# A nanobody against a STAS/SEC14 domain protein

The starting design is a 120-residue nanobody (VHH), modelled against one helix and a neighbouring strand of a STAS/SEC14 domain-containing protein from Maribellus sediminis. Structures and changes in binding are all predictions, not measurements. Numbering runs sequentially along each chain, not by an antibody scheme.

Target sequence: MKIREIAQYQFGSNTYTICEGNIIHIVTRGSFDTELALEIKDFCLSQARKMDGKCNYVVDLTNCGKNDPAAREVWKEISSDASTNRVATFGMNPVARVIANFVIGTYGGANMRFFKTGKEAIAWIKEGDQG

Starting binder: DVQLVESGGGLVQAGGSLGLSCAASGTTSSRSLMGWYRQAPGKQREMVATSLSRGGTVYADSAKGRFTISRDNAKNTVYLQMNSLKPEDTAVYYCNYDIFIDYRPEESYWGQGTQVTVSS

The binder's CDR2 covers the helix's acidic end, with Arg54 pairing with target Glu35. Binder Met47, Leu52 and Val58 share an aromatic patch formed by target Tyr9, Phe11 and Phe43. Midway along the helix, binder Arg31 pairs with target Asp42, and Phe100 rests on target Asp42 and Ser46. At the basic end, binder Asp98 and Glu106 form salt bridges with target Lys50 and Arg49, respectively.

## 1. CDR2, positions 54 and 56

Two edits are made to the binder: Arg54→Thr and Gly56→Asn. The predicted outcome for binding is an improvement. Thr54 gives up arginine's salt bridge to target Glu35, but still packs against target Glu35 and Glu39 and hydrogen-bonds to the latter. Asn56 both bonds to and packs against Glu39, which glycine reached only through its backbone. Short hydrogen-bond donors seem to suit this carboxylate, though neither edit is tested alone. This mutant becomes the running best.

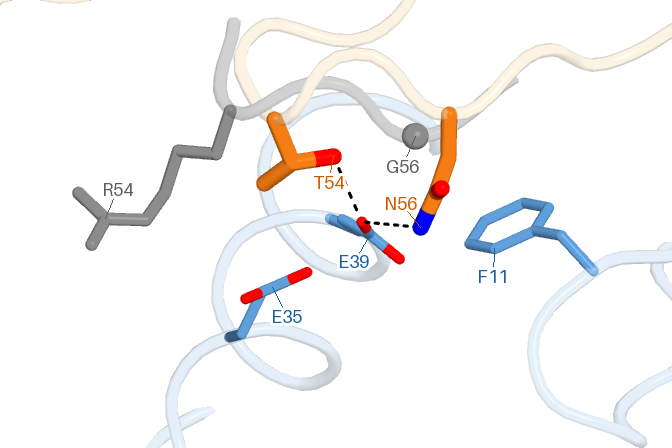
Arg54→Thr and Gly56→Asn near target Phe11, Glu35 and Glu39, with old side chains gray, new ones orange and target residues blue. Only one of the repeated predictions is pictured each time, with dashes for its possible hydrogen bonds; the description keeps to bonds found in a majority of the models.

## 2. CDR2, positions 58 and 59

Next come Val58→Met and Tyr59→Phe. Predicted call: greatly reduced binding. Met58 keeps valine's contacts with target Tyr9 and Phe43 but loses target Phe11, which binder Asn56 picks up. Position 59 only grazes the target strand, with or without its hydroxyl. These small differences do not explain so large a drop.

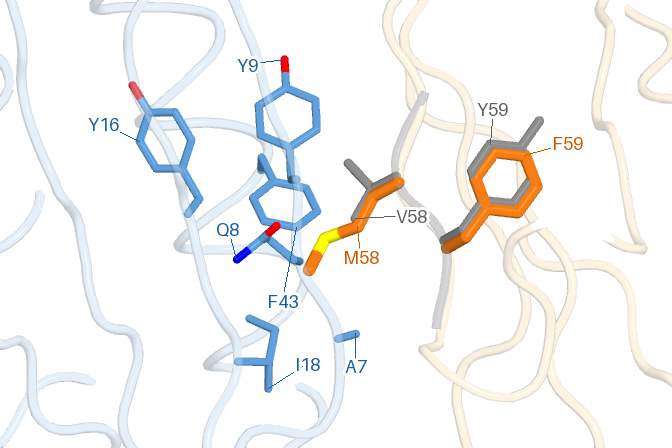
Val58→Met and Tyr59→Phe near target Gln8, Tyr9 and Phe43, with the old binder laid onto the new pose.

## 3. CDR2 and CDR3, positions 54, 100 and 108

Thr54→His, Phe100→Asn and Ser108→Arg probably impair binding severely. His54 bonds to target Glu39 through its backbone. Asn100 bonds to the backbone of target Asp42 but loses the ring's contact with target Ser46. Arg108 presses against target Lys50, which serine hardly reached, and binder Asn96 loses its bond to that lysine. Lost packing and neighbouring positive charges could both contribute.

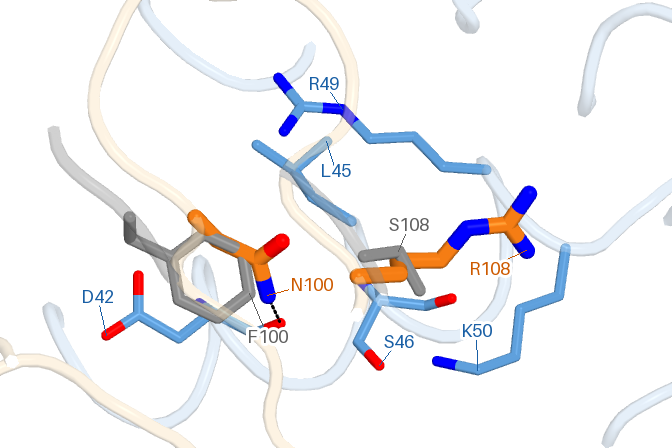
Phe100→Asn and Ser108→Arg near target Asp42, Ser46, Arg49 and Lys50.

## 4. CDR2 and CDR3, positions 52, 100 and 102

The binder receives Leu52→Gln, Phe100→Arg and Asp102→Arg. The computed outcome is a steep decline, with no reliable placement on the target. In the running best, Leu52 packs against target Phe11, Glu39 and Phe43, Phe100 lies on the helix, and Asp102 has no lasting partner. Replacing two hydrophobic contact residues with polar ones is a plausible cause.

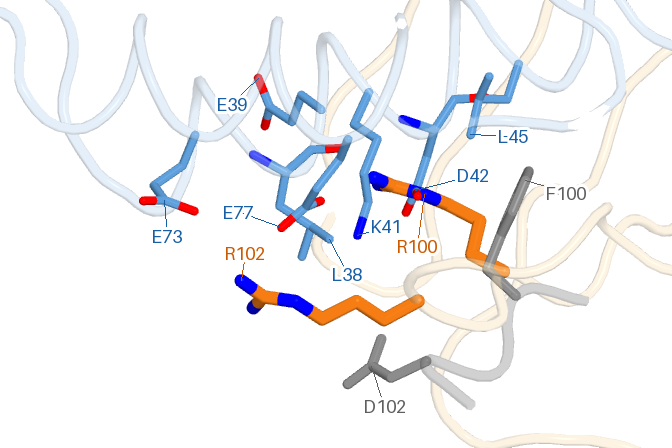
Phe100→Arg and Asp102→Arg near target Lys41, Asp42 and Leu45, with the mutant laid onto the earlier pose.

## 5. CDR3, positions 100 and 105

This mutant carries Phe100→Lys and Pro105→Asp. Predicted call: reduced binding. Lys100 trades the ring's packing for a salt bridge with target Asp42, but also sits near the like charge of target Arg49. Asp105 loses proline's faint contact with that arginine. The new ion pair apparently does not cover these costs.

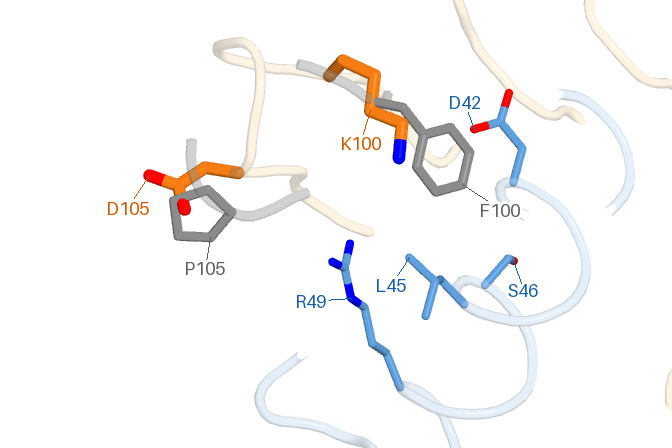
Phe100→Lys and Pro105→Asp near target Asp42, Ser46 and Arg49.

## 6. CDR3, positions 102 and 106

Asp102→Asn and Glu106→Asp probably make little difference to binding. Position 102 has no stable contact before or after. The shorter Asp106 loses both the packing and the salt bridge with target Arg49, which suggests that this pairing contributes little. The running best is unchanged.

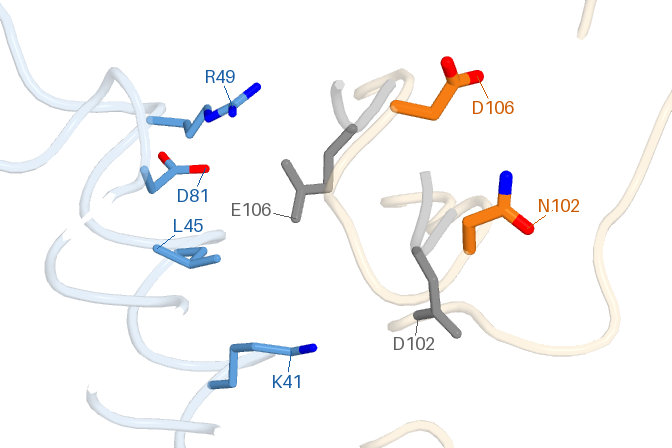
Asp102→Asn and Glu106→Asp near target Lys41, Leu45 and Arg49.

## 7. All three CDRs, positions 31, 56 and 102

Three edits are made: Arg31→Glu, Asn56→Ile and Asp102→Ser. The predicted outcome is a large decline, and the complex cannot be modelled with confidence. Glu31 would put an acid beside target Asp42, arginine's former partner, and the Ile56 side chain cannot hydrogen-bond to target Glu39. Either could matter, whereas Asp102 has no steady contact to lose.

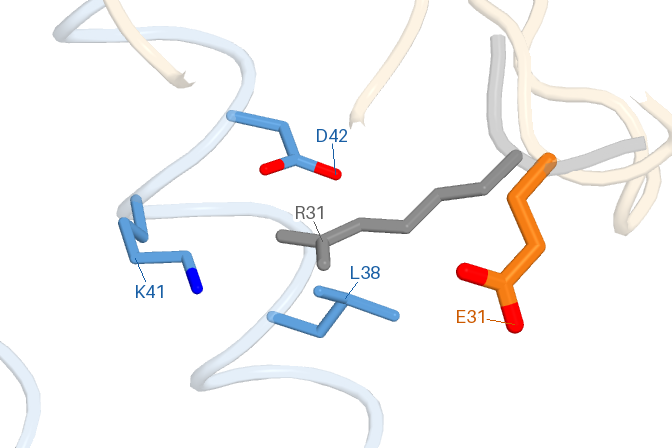
Arg31→Glu near target Leu38, Lys41 and Asp42, with the mutant laid onto the earlier pose.

## 8. CDR1 and CDR3, positions 33, 96 and 100

Here the edits are Leu33→Pro, Asn96→Thr and Phe100→Leu. Predicted call: weaker binding. Pro33 only brushes target Asp42, Thr96 touches target Lys50 without asparagine's hydrogen bond, and Leu100 loses steady contact with the helix. Binder Arg31 also loses its salt bridge. New contacts, including binder Ser53 with target Asp42, apparently fail to compensate.

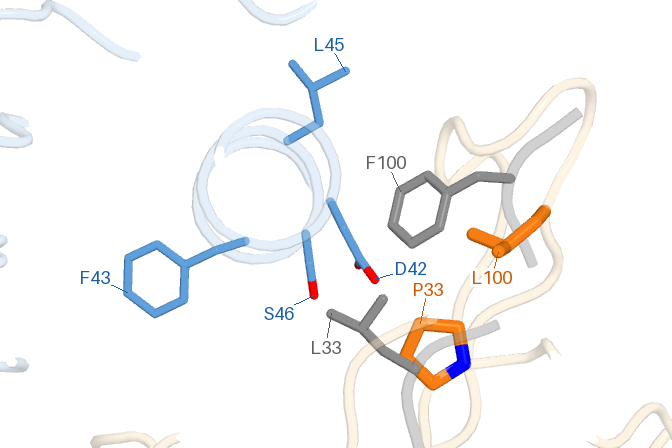
Leu33→Pro and Phe100→Leu near target Asp42, Phe43 and Ser46.

## 9. CDR3, positions 98 and 100

Asp98→Gln and Phe100→His probably weaken binding sharply. No dependable pose emerges. Asp98 bonds to target Ser46 and pairs with target Lys50, and neutral glutamine cannot form that salt bridge. Histidine keeps a ring at position 100, but a smaller, more polar one. The two effects cannot be separated.

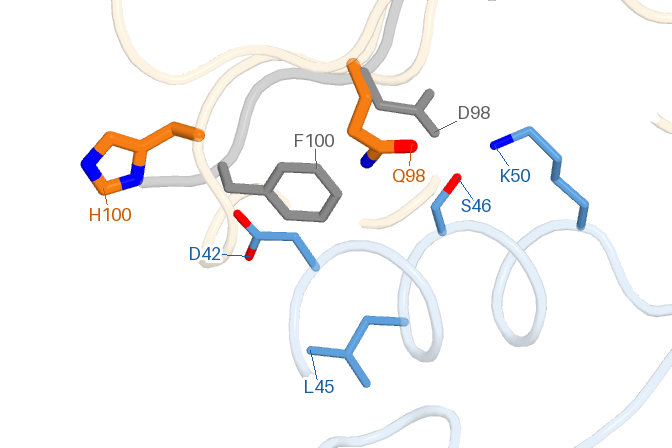
Asp98→Gln and Phe100→His near target Asp42, Ser46 and Lys50, with the mutant laid onto the earlier pose.

## 10. CDR1 and CDR2, positions 33, 52 and 59

The binder takes Leu33→Val, Leu52→Ile and Tyr59→Phe. The modelled outcome for binding is a large decline. Val33 and Ile52 keep their predecessors' partners, Phe59 stays marginal, and binder Met47 loses target Phe43. The contacts explain little. Tyr59→Phe also appears in mutant 2, so the hydroxyl may matter indirectly.

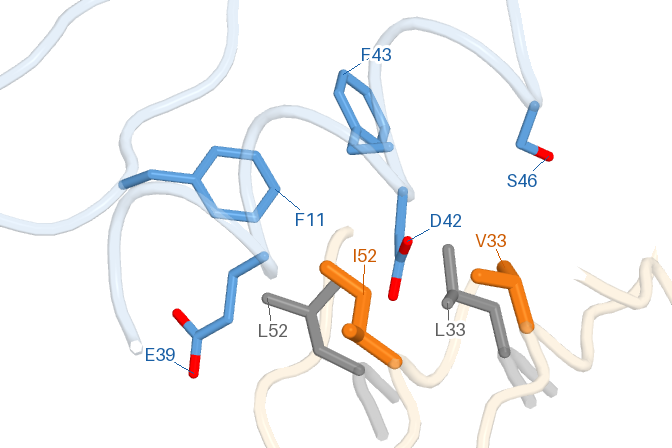
Leu33→Val and Leu52→Ile near target Phe11, Glu39, Asp42 and Phe43.

## 11. CDR1 and CDR3, positions 33, 103 and 106

Next are Leu33→Asn, Tyr103→Gly and Glu106→Val. Predicted call: enhanced binding. Val106 replaces the salt bridge to target Arg49 with packing against target Leu45 and Arg49, plus a backbone hydrogen bond to the arginine. Asn33 only skims target Asp42 and Phe43, and position 103 has no steady contact either way.

Elsewhere, binder Asp102 now pairs with target Lys41 and Asn56 bonds to target Glu35, while Leu52 loses target Phe11. Flexible glycine may let CDR3 settle against the helix, but no edit is isolated. This mutant becomes the running best.

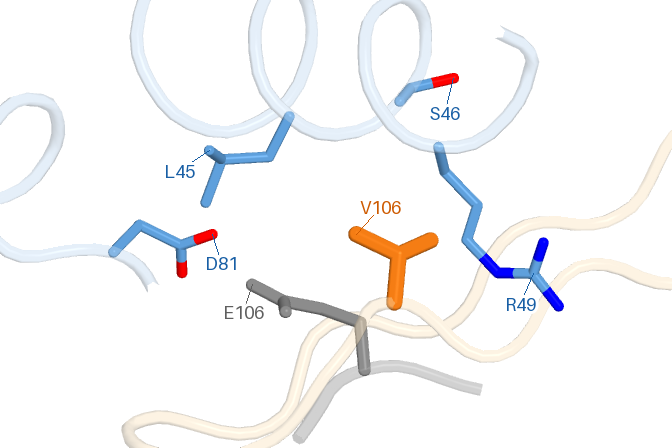
Glu106→Val near target Leu45, Ser46 and Arg49.

## 12. CDR2 and CDR3, positions 53, 54 and 100

Ser53→Ala, Thr54→Leu and Phe100→Ser probably impair binding severely. Ala53 loses serine's light touch on the helix. Leu54 packs against target Leu38 and Glu39 without threonine's hydrogen bond, and Ser100 bonds to target Asp42 in place of the ring's packing. Both the Asn56 bond to target Glu35 and the Asp102 salt bridge disappear. These losses seem to outweigh new CDR3 contacts, including binder Arg104 with target Asp81.

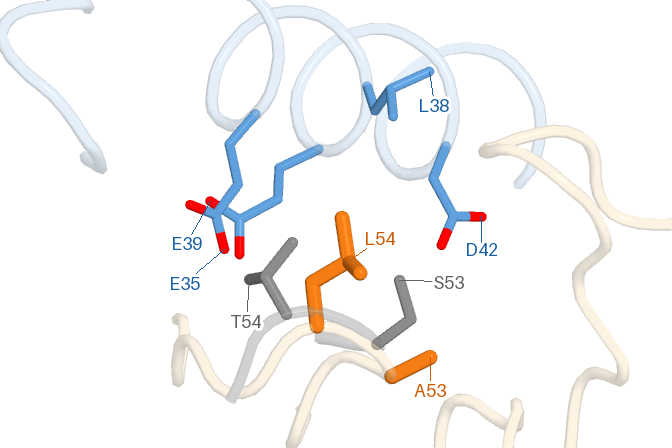
Ser53→Ala and Thr54→Leu near target Glu35, Leu38, Glu39 and Asp42.

## 13. All three CDRs, positions 31, 54 and 100

The edits are Arg31→Lys, Thr54→His and Phe100→Asn. The predicted outcome is a decline. Lys31 does not keep the salt bridge to target Asp42, His54 leaves the target's glutamates and just grazes its Leu38, and Asn100 trades packing for a bond to Asp42. The binder shifts, gaining framework contacts with the target strand but losing its hold on target Lys41 and Leu45, which may account for the drop.

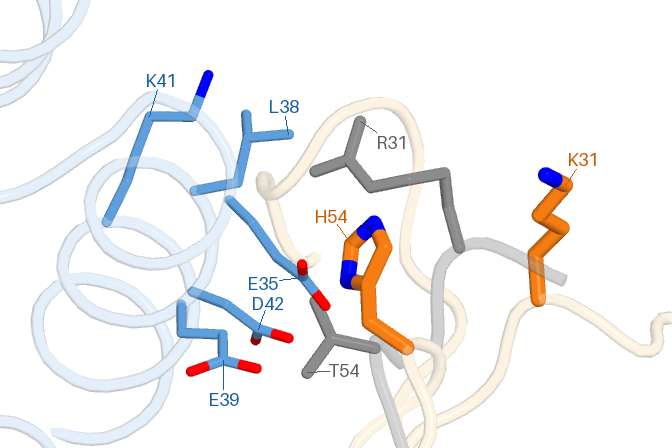
Arg31→Lys and Thr54→His near target Glu35, Leu38, Glu39 and Asp42.

## 14. All three CDRs, positions 31, 58 and 102

This mutant combines Arg31→Ser, Val58→Ile and Asp102→Arg. Predicted call: much weaker binding. Its placement is uncertain. The edits remove the charges that pair with target Asp42 and Lys41, and Arg102 could repel that lysine. Ile58 adds bulk where valine meets target Tyr9 and Phe11, to unknown effect.

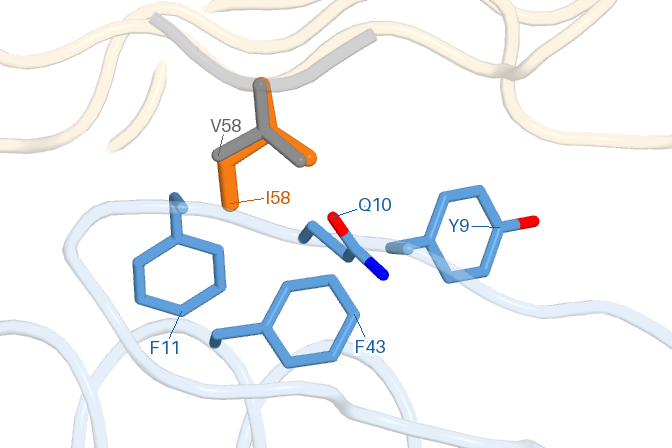
Val58→Ile near target Tyr9, Phe11 and Phe43.

## 15. CDR1 and CDR2, positions 31 and 52

Arg31→Lys and Leu52→Lys probably cost a great deal of binding, and no convincing pose is found. Lys31 is the edit that lost target Asp42 in mutant 13. Lys52 replaces a leucine packed against target Glu39. Despite that nearby acid, a charge may be hard to accommodate beside the aromatic patch.

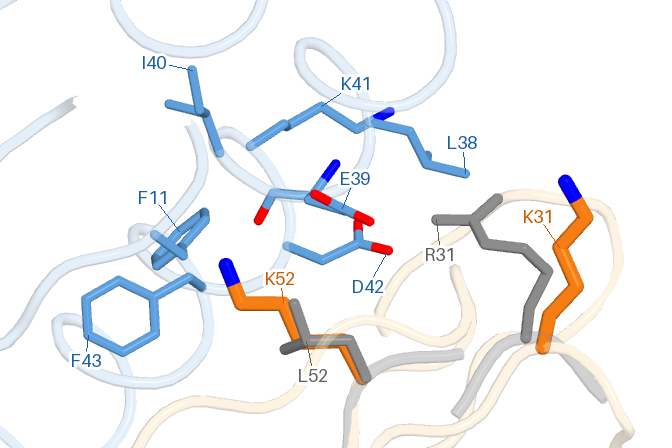
Arg31→Lys and Leu52→Lys near target Phe11, Glu39, Asp42 and Phe43, with the mutant laid onto the earlier pose.

## 16. CDR2 and CDR3, positions 53 and 100

Two edits are made: Ser53→Gln and Phe100→Tyr. The computed outcome for binding is a decline. Both new side chains hydrogen-bond to target Asp42, but Tyr100 loses the packing on target Ser46. Binder Arg31 loses its salt bridge, and Thr54 leaves target Glu35. Extra donors around Asp42 may displace existing contacts instead of adding to them.

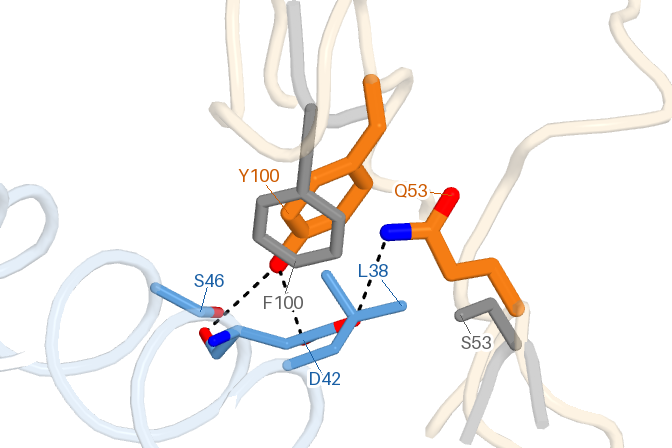
Ser53→Gln and Phe100→Tyr near target Leu38, Asp42 and Ser46.

## 17. CDR2 and CDR3, positions 56 and 108

Here the binder carries Asn56→Glu and Ser108→Gln. Predicted call: strongly reduced binding. The model gives no trustworthy pose. Asn56 bonds to target Glu35 and Glu39, so a glutamate there would likely be repelled by both. Gln108 may also crowd target Arg49, against which serine rests.

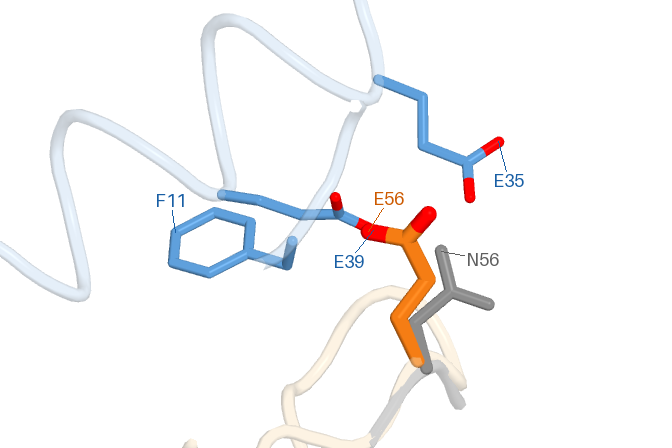
Asn56→Glu near target Phe11, Glu35 and Glu39, with the mutant laid onto the earlier pose.

## 18. CDR1 and CDR2, positions 31 and 58

Arg31→Asn and Val58→Trp probably leave binding about the same. Asn31 loses the salt bridge to target Asp42, along with arginine's unfavourable closeness to target Lys41. Trp58 leaves target Tyr9 but spans target Phe11, Glu39, Asp42 and Phe43, hydrogen-bonding to Glu39. The binder shifts, and Leu52 and Thr54 lose contacts with the target's glutamates. Gains and losses appear to cancel, and the running best stays.

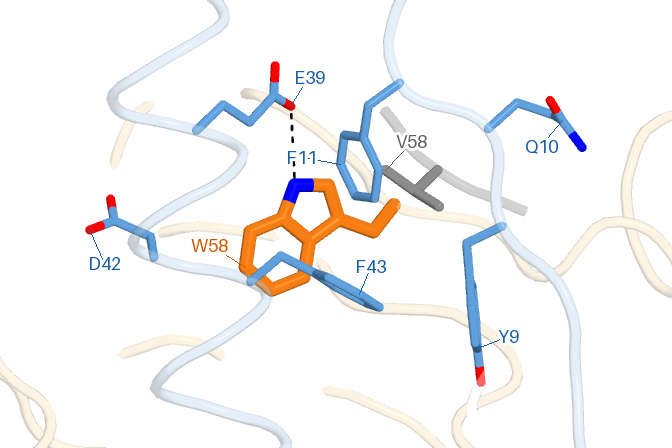
Val58→Trp near target Tyr9, Phe11, Glu39, Asp42 and Phe43.

## The best design

Mutant 11 is the overall best, carrying Leu33→Asn, Arg54→Thr, Gly56→Asn, Tyr103→Gly and Glu106→Val. It is predicted to bind far better than the start, and its interface is modelled with confidence.

Final binder: DVQLVESGGGLVQAGGSLGLSCAASGTTSSRSNMGWYRQAPGKQREMVATSLSTGNTVYADSAKGRFTISRDNAKNTVYLQMNSLKPEDTAVYYCNYDIFIDGRPVESYWGQGTQVTVSS

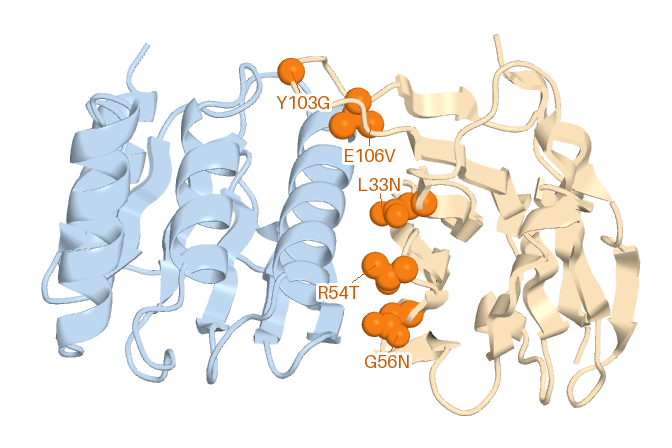
The whole final complex, with the target pale blue, the binder pale orange and side chains that differ from the start as orange spheres.

## What this target wants

Edits always came in groups, so single-position preferences are inferences. At the helix's acidic end, the predictions favor short, neutral hydrogen-bond donors: binder Thr54 and Asn56 against target Glu35 and Glu39. Mutants with histidine or leucine at 54, or isoleucine or glutamate at 56, all fare worse.

Around the target's aromatic patch, they favor keeping the binder's hydrophobic Met47, Leu52 and Val58. Met47 is never varied, and position 58 also accepts tryptophan, alongside Asn31 and in a shifted pose. Mid-helix, they favor binder Phe100 over target Asp42 and Ser46. Every mutant that replaces it declines, even with new polar bonds. Binder Arg31 pairs with target Asp42, but is not indispensable.

Toward the basic end, the predictions favor binder acids at 98 and 102, facing target Lys50 and Lys41, with Asn96, Tyr37 and Trp110 also holding Lys50. A small hydrophobic residue at binder position 106 suits target Leu45 and Arg49, and no salt bridge seems necessary there.

The predictions argue against positive charge near the target's Lys41, Arg49 and Lys50, negative charge near its glutamates, polar side chains at binder position 52, and enlarging binder Ser108. They also favor keeping binder Tyr59, although it hardly meets the target.